# Nanobody substitutions against a DUF4332 protein

Our target was a DUF4332 domain-containing protein from Bacteroidota.

Target sequence, possibly a single domain: MTGKTTIQEVLLFPQMKPENVQKKDSAERYTEIGVPTEWVEPLQKLGYDMVDKLKGLNPNKLHQDLCGYNKKNKLGLANPTKEMVEQWCLDPWD

Starting nanobody, numbered sequentially along the chain: QVQLQESGGGSVQAGGSLTLSCAASGYTSSLQAIGWFRQAPGKENEGVAAIMILIGRLTYADSVKGRFTISRDNAKDTVYLRMNSLKPEDTAIYYCASKNFDRSTGEFKRYWGQGTQVTVSS

Modelled complex:
């Protein structure tokens, strides 16, 4: 056994980073603030992978972006209402 | 335009209970949250409890969980804070506060009541 390929494969597997658990909130964190289940993944793909990242955003702009994302990507989802998006951006403590 | 009026403060011995009330008016179409903050002498204002109006979600500071209950009477535009098992460290001025969204400016705005004193003695 020359070991060349086998050694490299063993080193590569042990040297692969543990799958970085992508730091993102569970879907329950989103549904707790009124995000419909079907909108959780789109929000996370748009960069809002923690619920706290929604806090303090401009709700008018976020609503516009979500409606555009739905259409552009042909998701076929019900668009959220403006009132729903205002609630998602709300920080009751701030 | 938004008006908040607290009542129900007072003095009580440790272990006792009080219920605060907040009558709210002039804001019905833009209200997003309403709740209570408190300020103890020499300390910064801190959030105590809040209701997110659209879904009715309740939020509490860790220091009051299990002892305080926030509720809202939809018919009377009144918010309550029932405070049980009171401790001397709960002594503070308690403020009713709302958070409203102004779609024309795209901004959340917070409004405050005048405050009501709660004093808990040993």
């Amino acid at each position: 056994m020359t070991g060349k390929t086998t050694i490299q494969e063993v080193l590569l597997f042990p040297q692969m980073k543990p799958e970085n658990v992508q730091k993102k909130d569970s879907a329950e964190r989103y549904t707790e603030i009124g995000v419909p289940t079907e909108w959780v993944e789109p929000l996370q793909k748009l960069g809002y992978d923690m619920v706290d990242k929604l806090k303090g955003l401009n709700p008018n702009k976020l609503h516009q972006d979500l409606c555009g994302y739905n259409k552009k990507n042909k998701l076929g989802l019900a668009n959220p209402t403006k009132e729903m998006v205002e609630q998602w951006c709300l920080d009751p403590w701030d | 335009q938004v008006q908040l009026q607290e009542s129900g403060g007072g003095s009580v011995q440790a272990g006792g209970s009080l219920t605060l009330s907040c009558a709210a008016s002039g804001y019905t179409s833009s209200l997003q949250a309403i709740g209570w903050f408190r300020q103890a002498p020499g300390k910064e204002n801190e959030g105590v409890a809040a209701i997110m109006i659209l879904i009715g979600r309740l939020t509490y500071a860790d220091s009051v969980k299990g002892r305080f209950t926030i509720s809202r009477d939809n018919a009377k535009d009144t918010v309550y804070l029932r405070m049980n098992s009171l401790k001397p460290e709960d002594t503070a001025i308690y403020y009713c506060a709302s958070k409203n969204f102004d779609r024309s400016t795209g901004e959340f705005k917070r409004y405050w009541g005048q405050g009501t004193q709660v004093t808990v003695s040993s």

Every structure and outcome here came from a prediction model, with nothing measured at the bench.

## R103H and R110V

Our first candidate carried R103H and R110V, both in CDR3, and was predicted to bind more weakly than the start. Arg103 had formed salt bridges with the target's Glu83 and Glu86, whereas histidine only grazed Glu86. Arg110 had hydrogen-bonded to the target backbone at Pro92 and Asp94, and valine found no lasting partner. Giving up long, positive side chains beside an acidic surface probably hurt, though we could not divide the blame.

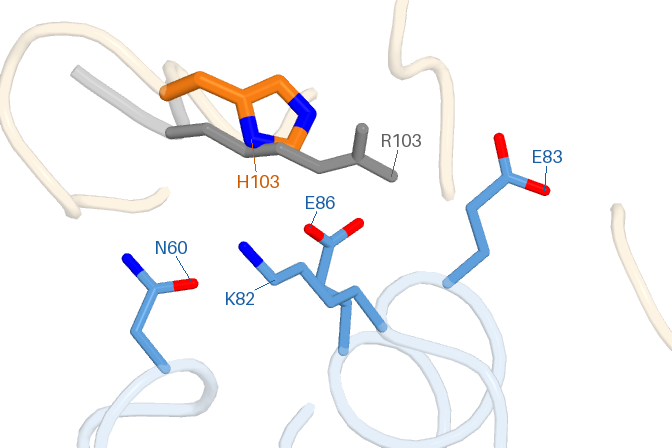
R103H near the target's Asn60, Glu83 and Glu86, with the old side chain gray, the new one orange and target residues blue. Throughout, dashed lines are the polar contacts of just the one model drawn; the text goes by what most predictions agree on, which may be fewer bonds.

## R110F

With R110F alone, computed binding was essentially unchanged. The arginine's hydrogen bonds disappeared, but phenylalanine lay against the target's Asp94, so perhaps the ring's packing made up for them. We kept the starting design.

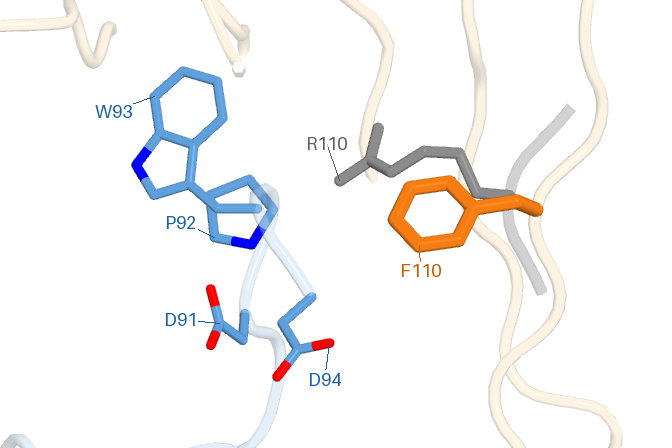
R110F beside the target's Pro92 and Asp94.

## R57E, R103D, G106Y and F108M

This candidate combined R57E in CDR2 with R103D, G106Y and F108M in CDR3, and it ranked far lower. The model could not place it reliably, so we had only the old contacts to go on. Arg57 had paired with the target's Glu32, and Arg103 with Glu83 and Glu86, making repulsion a plausible cost of reversing those charges. The binder also gave up Phe108, which had rested on the target's Pro59, Cys89 and Leu90.

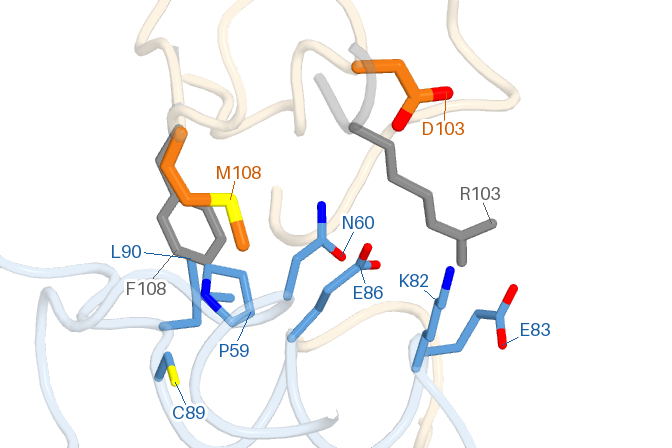
F108M and R103D with the target's Pro59, Glu83, Glu86, Cys89 and Leu90.

## K99I and F108H

Two CDR3 substitutions, K99I and F108H, sent computed binding sharply down. Isoleucine touched the target's Leu90 and Pro92 but could not replace the lysine's hydrogen bonds to the backbone of Asp91 and Asp94. Histidine gained a hydrogen bond to the target's Glu86 backbone, yet left Pro59 and Cys89, which phenylalanine had covered. Either loss could have mattered.

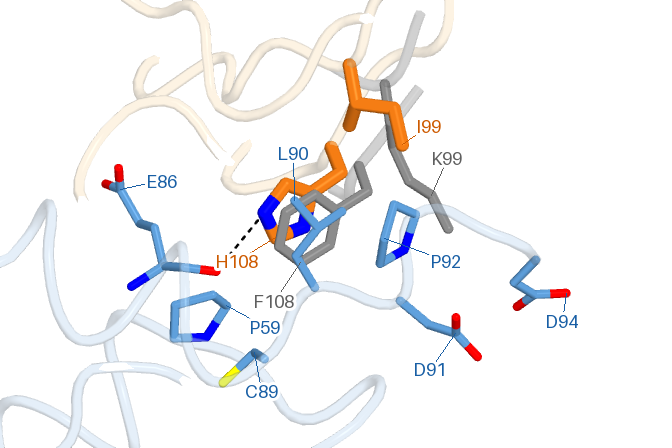
F108H and K99I with the target's Pro59, Glu86, Cys89, Leu90, Asp91 and Asp94.

## Q32L

Next came Q32L in CDR1, which was predicted to bind more tightly. Glutamine had hydrogen-bonded to the target's Glu86 while leaning on that residue and Leu90. Leucine kept only the packing, and the binder's Arg103 now reached the target's Lys82. Why would losing a hydrogen bond help? Burying a polar group means stripping away its water, and leucine probably suited the nonpolar Leu90 better. This became the best design so far.

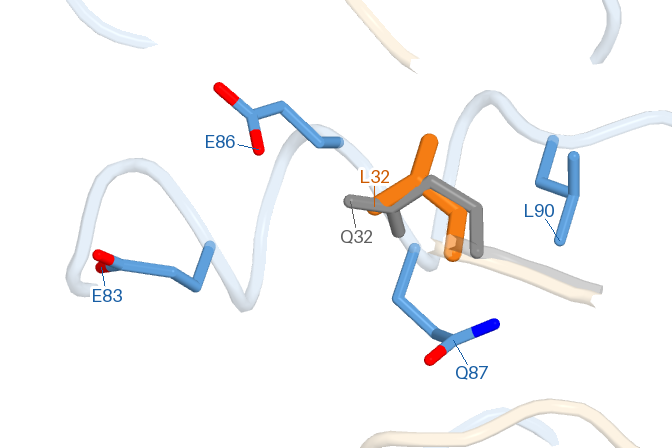
Q32L against the target's Glu86 and Leu90.

## L54E and R57K

In CDR2, L54E with R57K ranked about level with the best design so far. Glutamate lost the leucine's packing on the target's Glu83 and Met84, but still met Gln87 and hydrogen-bonded to it through the binder's backbone. Lysine only brushed the target's Glu32, which suggested that the Arg57 salt bridge was dispensable. Neither substitution was kept.

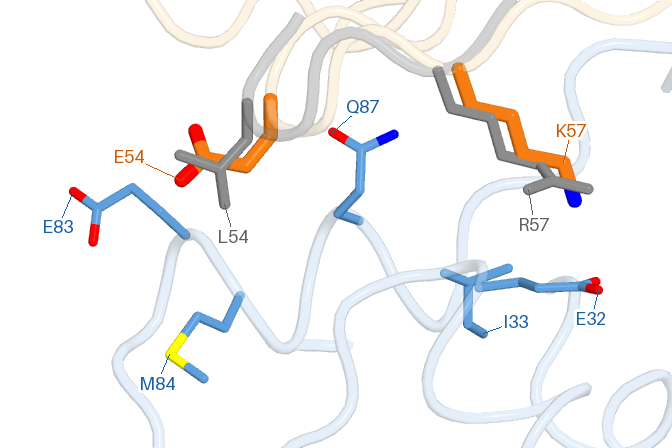
L54E and R57K near the target's Glu32, Glu83, Met84 and Gln87.

## L32Y and R57H

Pairing L32Y with R57H made the candidate much less likely to bind, by the model. Tyrosine hydrogen-bonded to the target's Glu86 but abandoned Leu90, while histidine traded the salt bridge for a hydrogen bond to the target's Glu32 backbone. The binder's Phe101 and Arg103 also lost hold of the target's Asn60. The bulky tyrosine may have disturbed CDR3, although it was never tested alone.

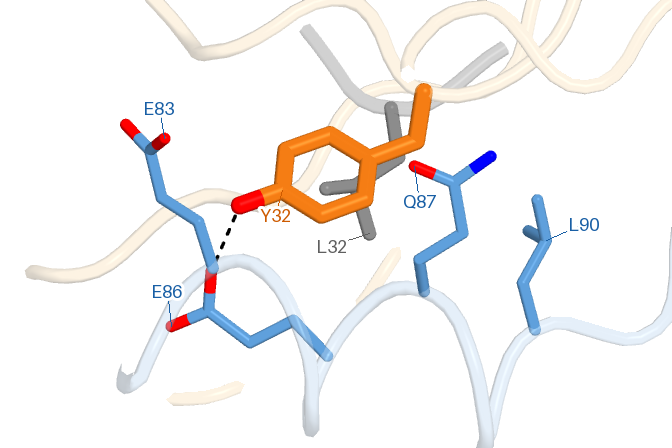
L32Y beside the target's Glu86 and Leu90.

## L32I, I53V, L54T and F108R

For L32I, I53V, L54T and F108R together, computed binding fell steeply, and no trustworthy complex emerged. One suspect was Arg108, which put a charge where phenylalanine had covered the target's nonpolar Pro59, Cys89 and Leu90. But the leucines facing the target's Glu83–Leu90 stretch had changed too, so the cause stayed open.

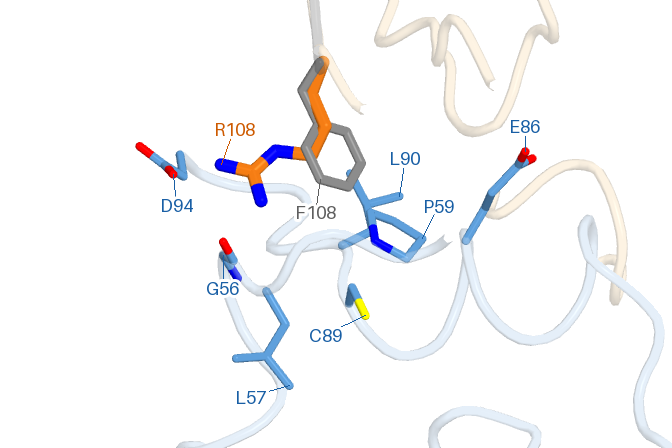
F108R near the target's Pro59, Glu86, Cys89 and Leu90.

## L32P, I53T, F101W and F108I

The candidate with L32P, I53T, F101W and F108I ranked far below the best design so far. Tryptophan spread further than Phe101 had, reaching the target's Gly56, Leu57, Cys89 and Leu90, while Ile108 retained only Leu90. Pro32 moved from the target's Glu86 to Gln87, and position 53 stayed at the margin. In CDR2, Ala50 lost the target's Trp93. The tryptophan's broad footprint evidently did not make up for the rearrangement.

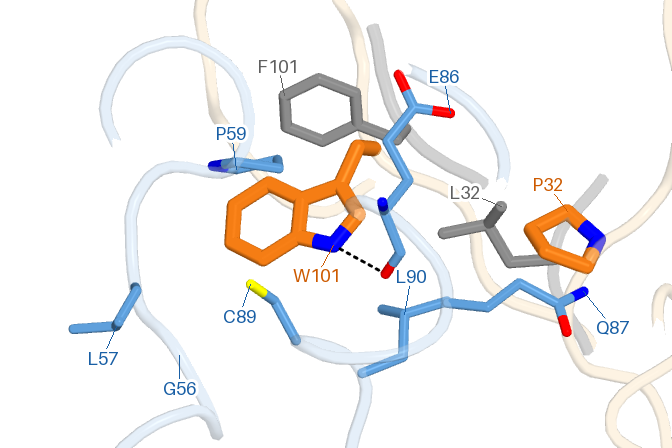
F101W and L32P with the target's Gly56, Leu57, Pro59, Glu86, Gln87, Cys89 and Leu90.

## L54K

On its own, L54K made no real difference to predicted binding. Lysine formed a salt bridge with the target's Glu83 but gave up Met84 and the backbone hydrogen bond to Gln87. Since glutamate had also been tolerated here, charge seemed to matter little at this position. Leu54 stayed.

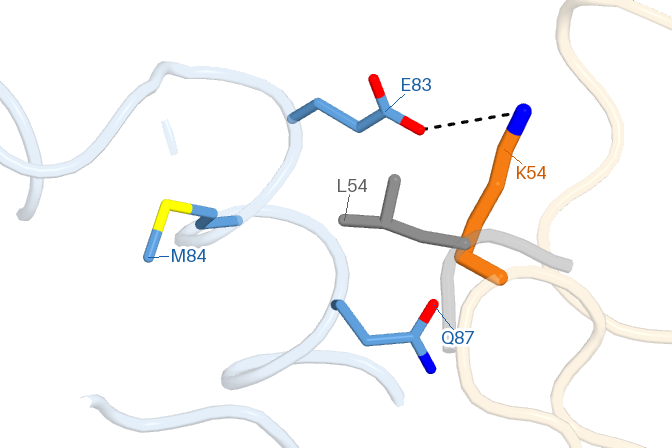
L54K with the target's Glu83, Met84 and Gln87.

## R103N and G106I

With R103N and G106I, the nanobody was predicted to bind more weakly. Asparagine hydrogen-bonded to the target's Asn60 but lost the salt bridges to Glu83 and Glu86. Isoleucine settled on the target's Asn58, which glycine had hardly reached. As in the first candidate, the lost charge at 103 was a likely, though unproven, cause.

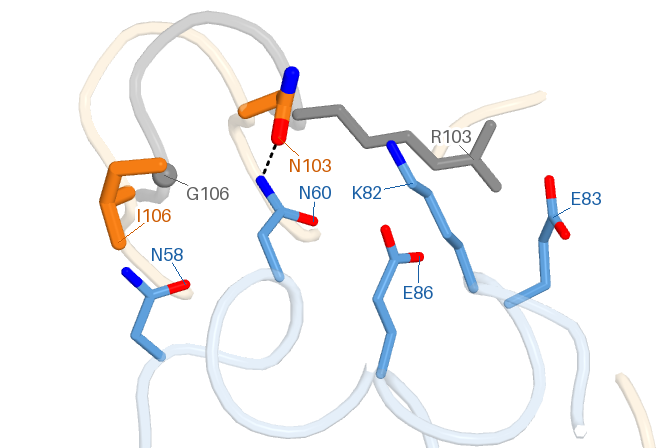
R103N and G106I near the target's Asn58, Asn60, Glu83 and Glu86.

## R110I

The single substitution R110I ranked lower. Arginine's hydrogen bond to the target's Pro92 backbone vanished with nothing in its place, and the binder's Met52 slipped off the target's Leu90. Recall that phenylalanine had been tolerated: this position apparently needed enough reach to touch the target's tail.

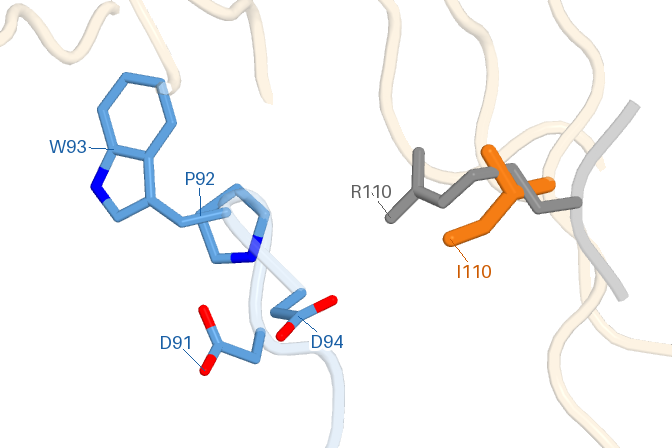
R110I near the target's Pro92 and Asp94.

## L54F and F101D

Computed binding dropped heavily with L54F and F101D, and the model found no convincing arrangement. Phe101 had sat on the target's Pro59, Asn60 and Glu86, so aspartate removed a ring and could have brought like charges together. Phenylalanine at 54 may also have crowded the target's helix around Gln87.

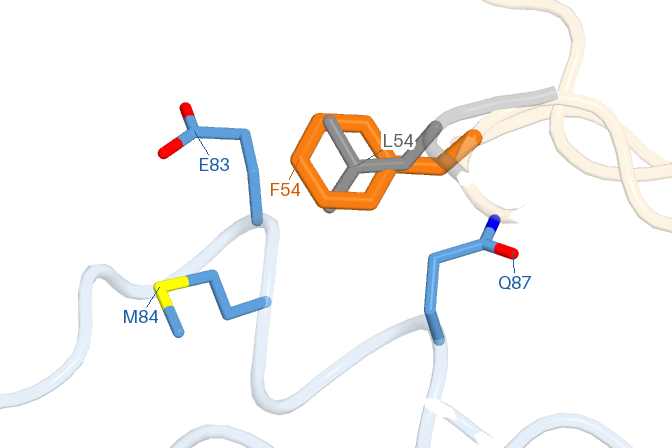
L54F beside the target's Glu83, Met84 and Gln87.

## A50L, I55F, F108Y and R110L

A candidate bearing A50L, I55F, F108Y and R110L was far less likely to bind, by the model. Locally, much looked attractive. Leu50 added the target's Pro92, Phe55 added Gly34 and Gln87, and Tyr108 hydrogen-bonded to the backbone of Glu86 and Leu90. However, Leu110 lost steady contact with the target, and the binder's Leu32 came off Leu90. The larger CDR2 residues may have shifted the fit, but the contacts did not fully explain so large a drop.

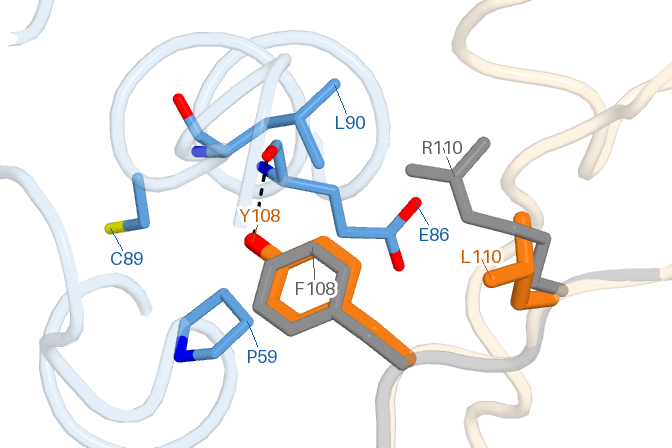
F108Y and R110L, with the old binder laid onto the new pose and the target's Pro59, Glu86, Cys89 and Leu90 drawn.

## A33I, M52L, G106D and F108Y

Combining A33I, M52L, G106D and F108Y gave a candidate predicted to bind more tightly. In CDR1, isoleucine reached the target's Leu90 and Pro92, where alanine had made only glancing contact. Leu52 kept the target's Gln87 but released Leu90, and Asp106 hydrogen-bonded to its Asn58.

Tyr108 preserved the ring's packing and again bonded to the target backbone at Glu86 and Leu90, whose carbonyls, near a helix end, could welcome a hydroxyl. Yet the same tyrosine had just appeared in a much weaker candidate, so we could credit only the combination. All four substitutions went forward, despite the loss of the Arg57 salt bridge.

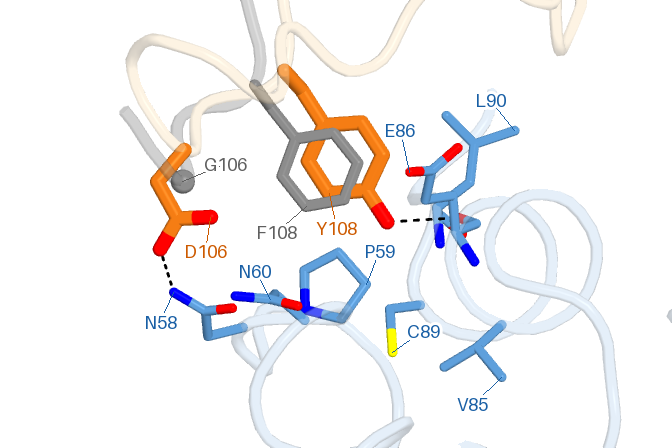
F108Y and G106D with the target's Asn58, Pro59, Glu86, Cys89 and Leu90.

## I55V and R57T

With I55V and R57T in CDR2, computed binding went up, and both were kept. Valine covered the target's Ile33 and Gly34 just as isoleucine had. Threonine stayed against the target's Glu32 and added a hydrogen bond to its backbone. Elsewhere, the binder's Ile53 backbone bonded to the target's Gln87, and Lys99 formed a salt bridge with Asp94. The smaller side chains may have let the loop settle more comfortably.

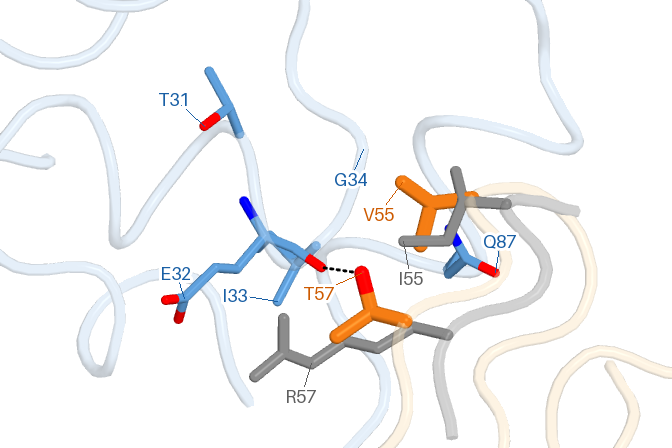
I55V and R57T against the target's Glu32, Ile33 and Gly34.

## The resulting design

That last candidate was the overall best, ranking far higher than the start, with a confidently predicted interface. It carried Q32L, A33I, M52L, I55V, R57T, G106D and F108Y.

Final sequence: QVQLQESGGGSVQAGGSLTLSCAASGYTSSLLIIGWFRQAPGKENEGVAAILILVGTLTYADSVKGRFTISRDNAKDTVYLRMNSLKPEDTAIYYCASKNFDRSTDEYKRYWGQGTQVTVSS

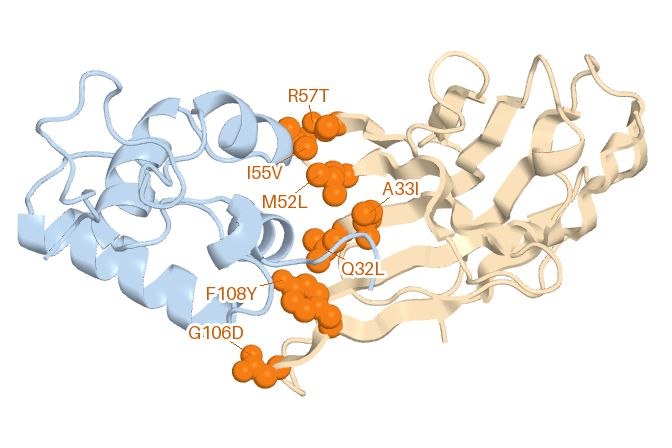
The whole final complex, with the target pale blue, the binder pale orange and the changed side chains as orange spheres.

## What this target wanted

The predictions favored nonpolar cover over the target's Pro59, Cys89, Leu90 and Pro92, supplied by the binder's Leu32, Ile33, Phe101 and Tyr108. Of these substitutions, only Q32L showed its benefit in isolation. The binder's Phe37, Ala50 and Thr59 completed the surface against the target's Trp93.

Around that core, the model preferred long, positive side chains: Arg103 facing the target's Glu86, and Lys99 and Arg110 along its tail, with phenylalanine acceptable at 110. Asp106 offered a polar partner for the target's Asn58. In CDR2, compact Val55 and Thr57 suited the target's Glu32–Gly34 edge, while position 54 accepted either charge.

The predictions argued against shorter aliphatic residues at 110 and, from combined substitutions only, against removing the charge at 99 or 103, or putting charge in place of the rings at 101 and 108. Extra contacts alone did not reliably raise predicted binding.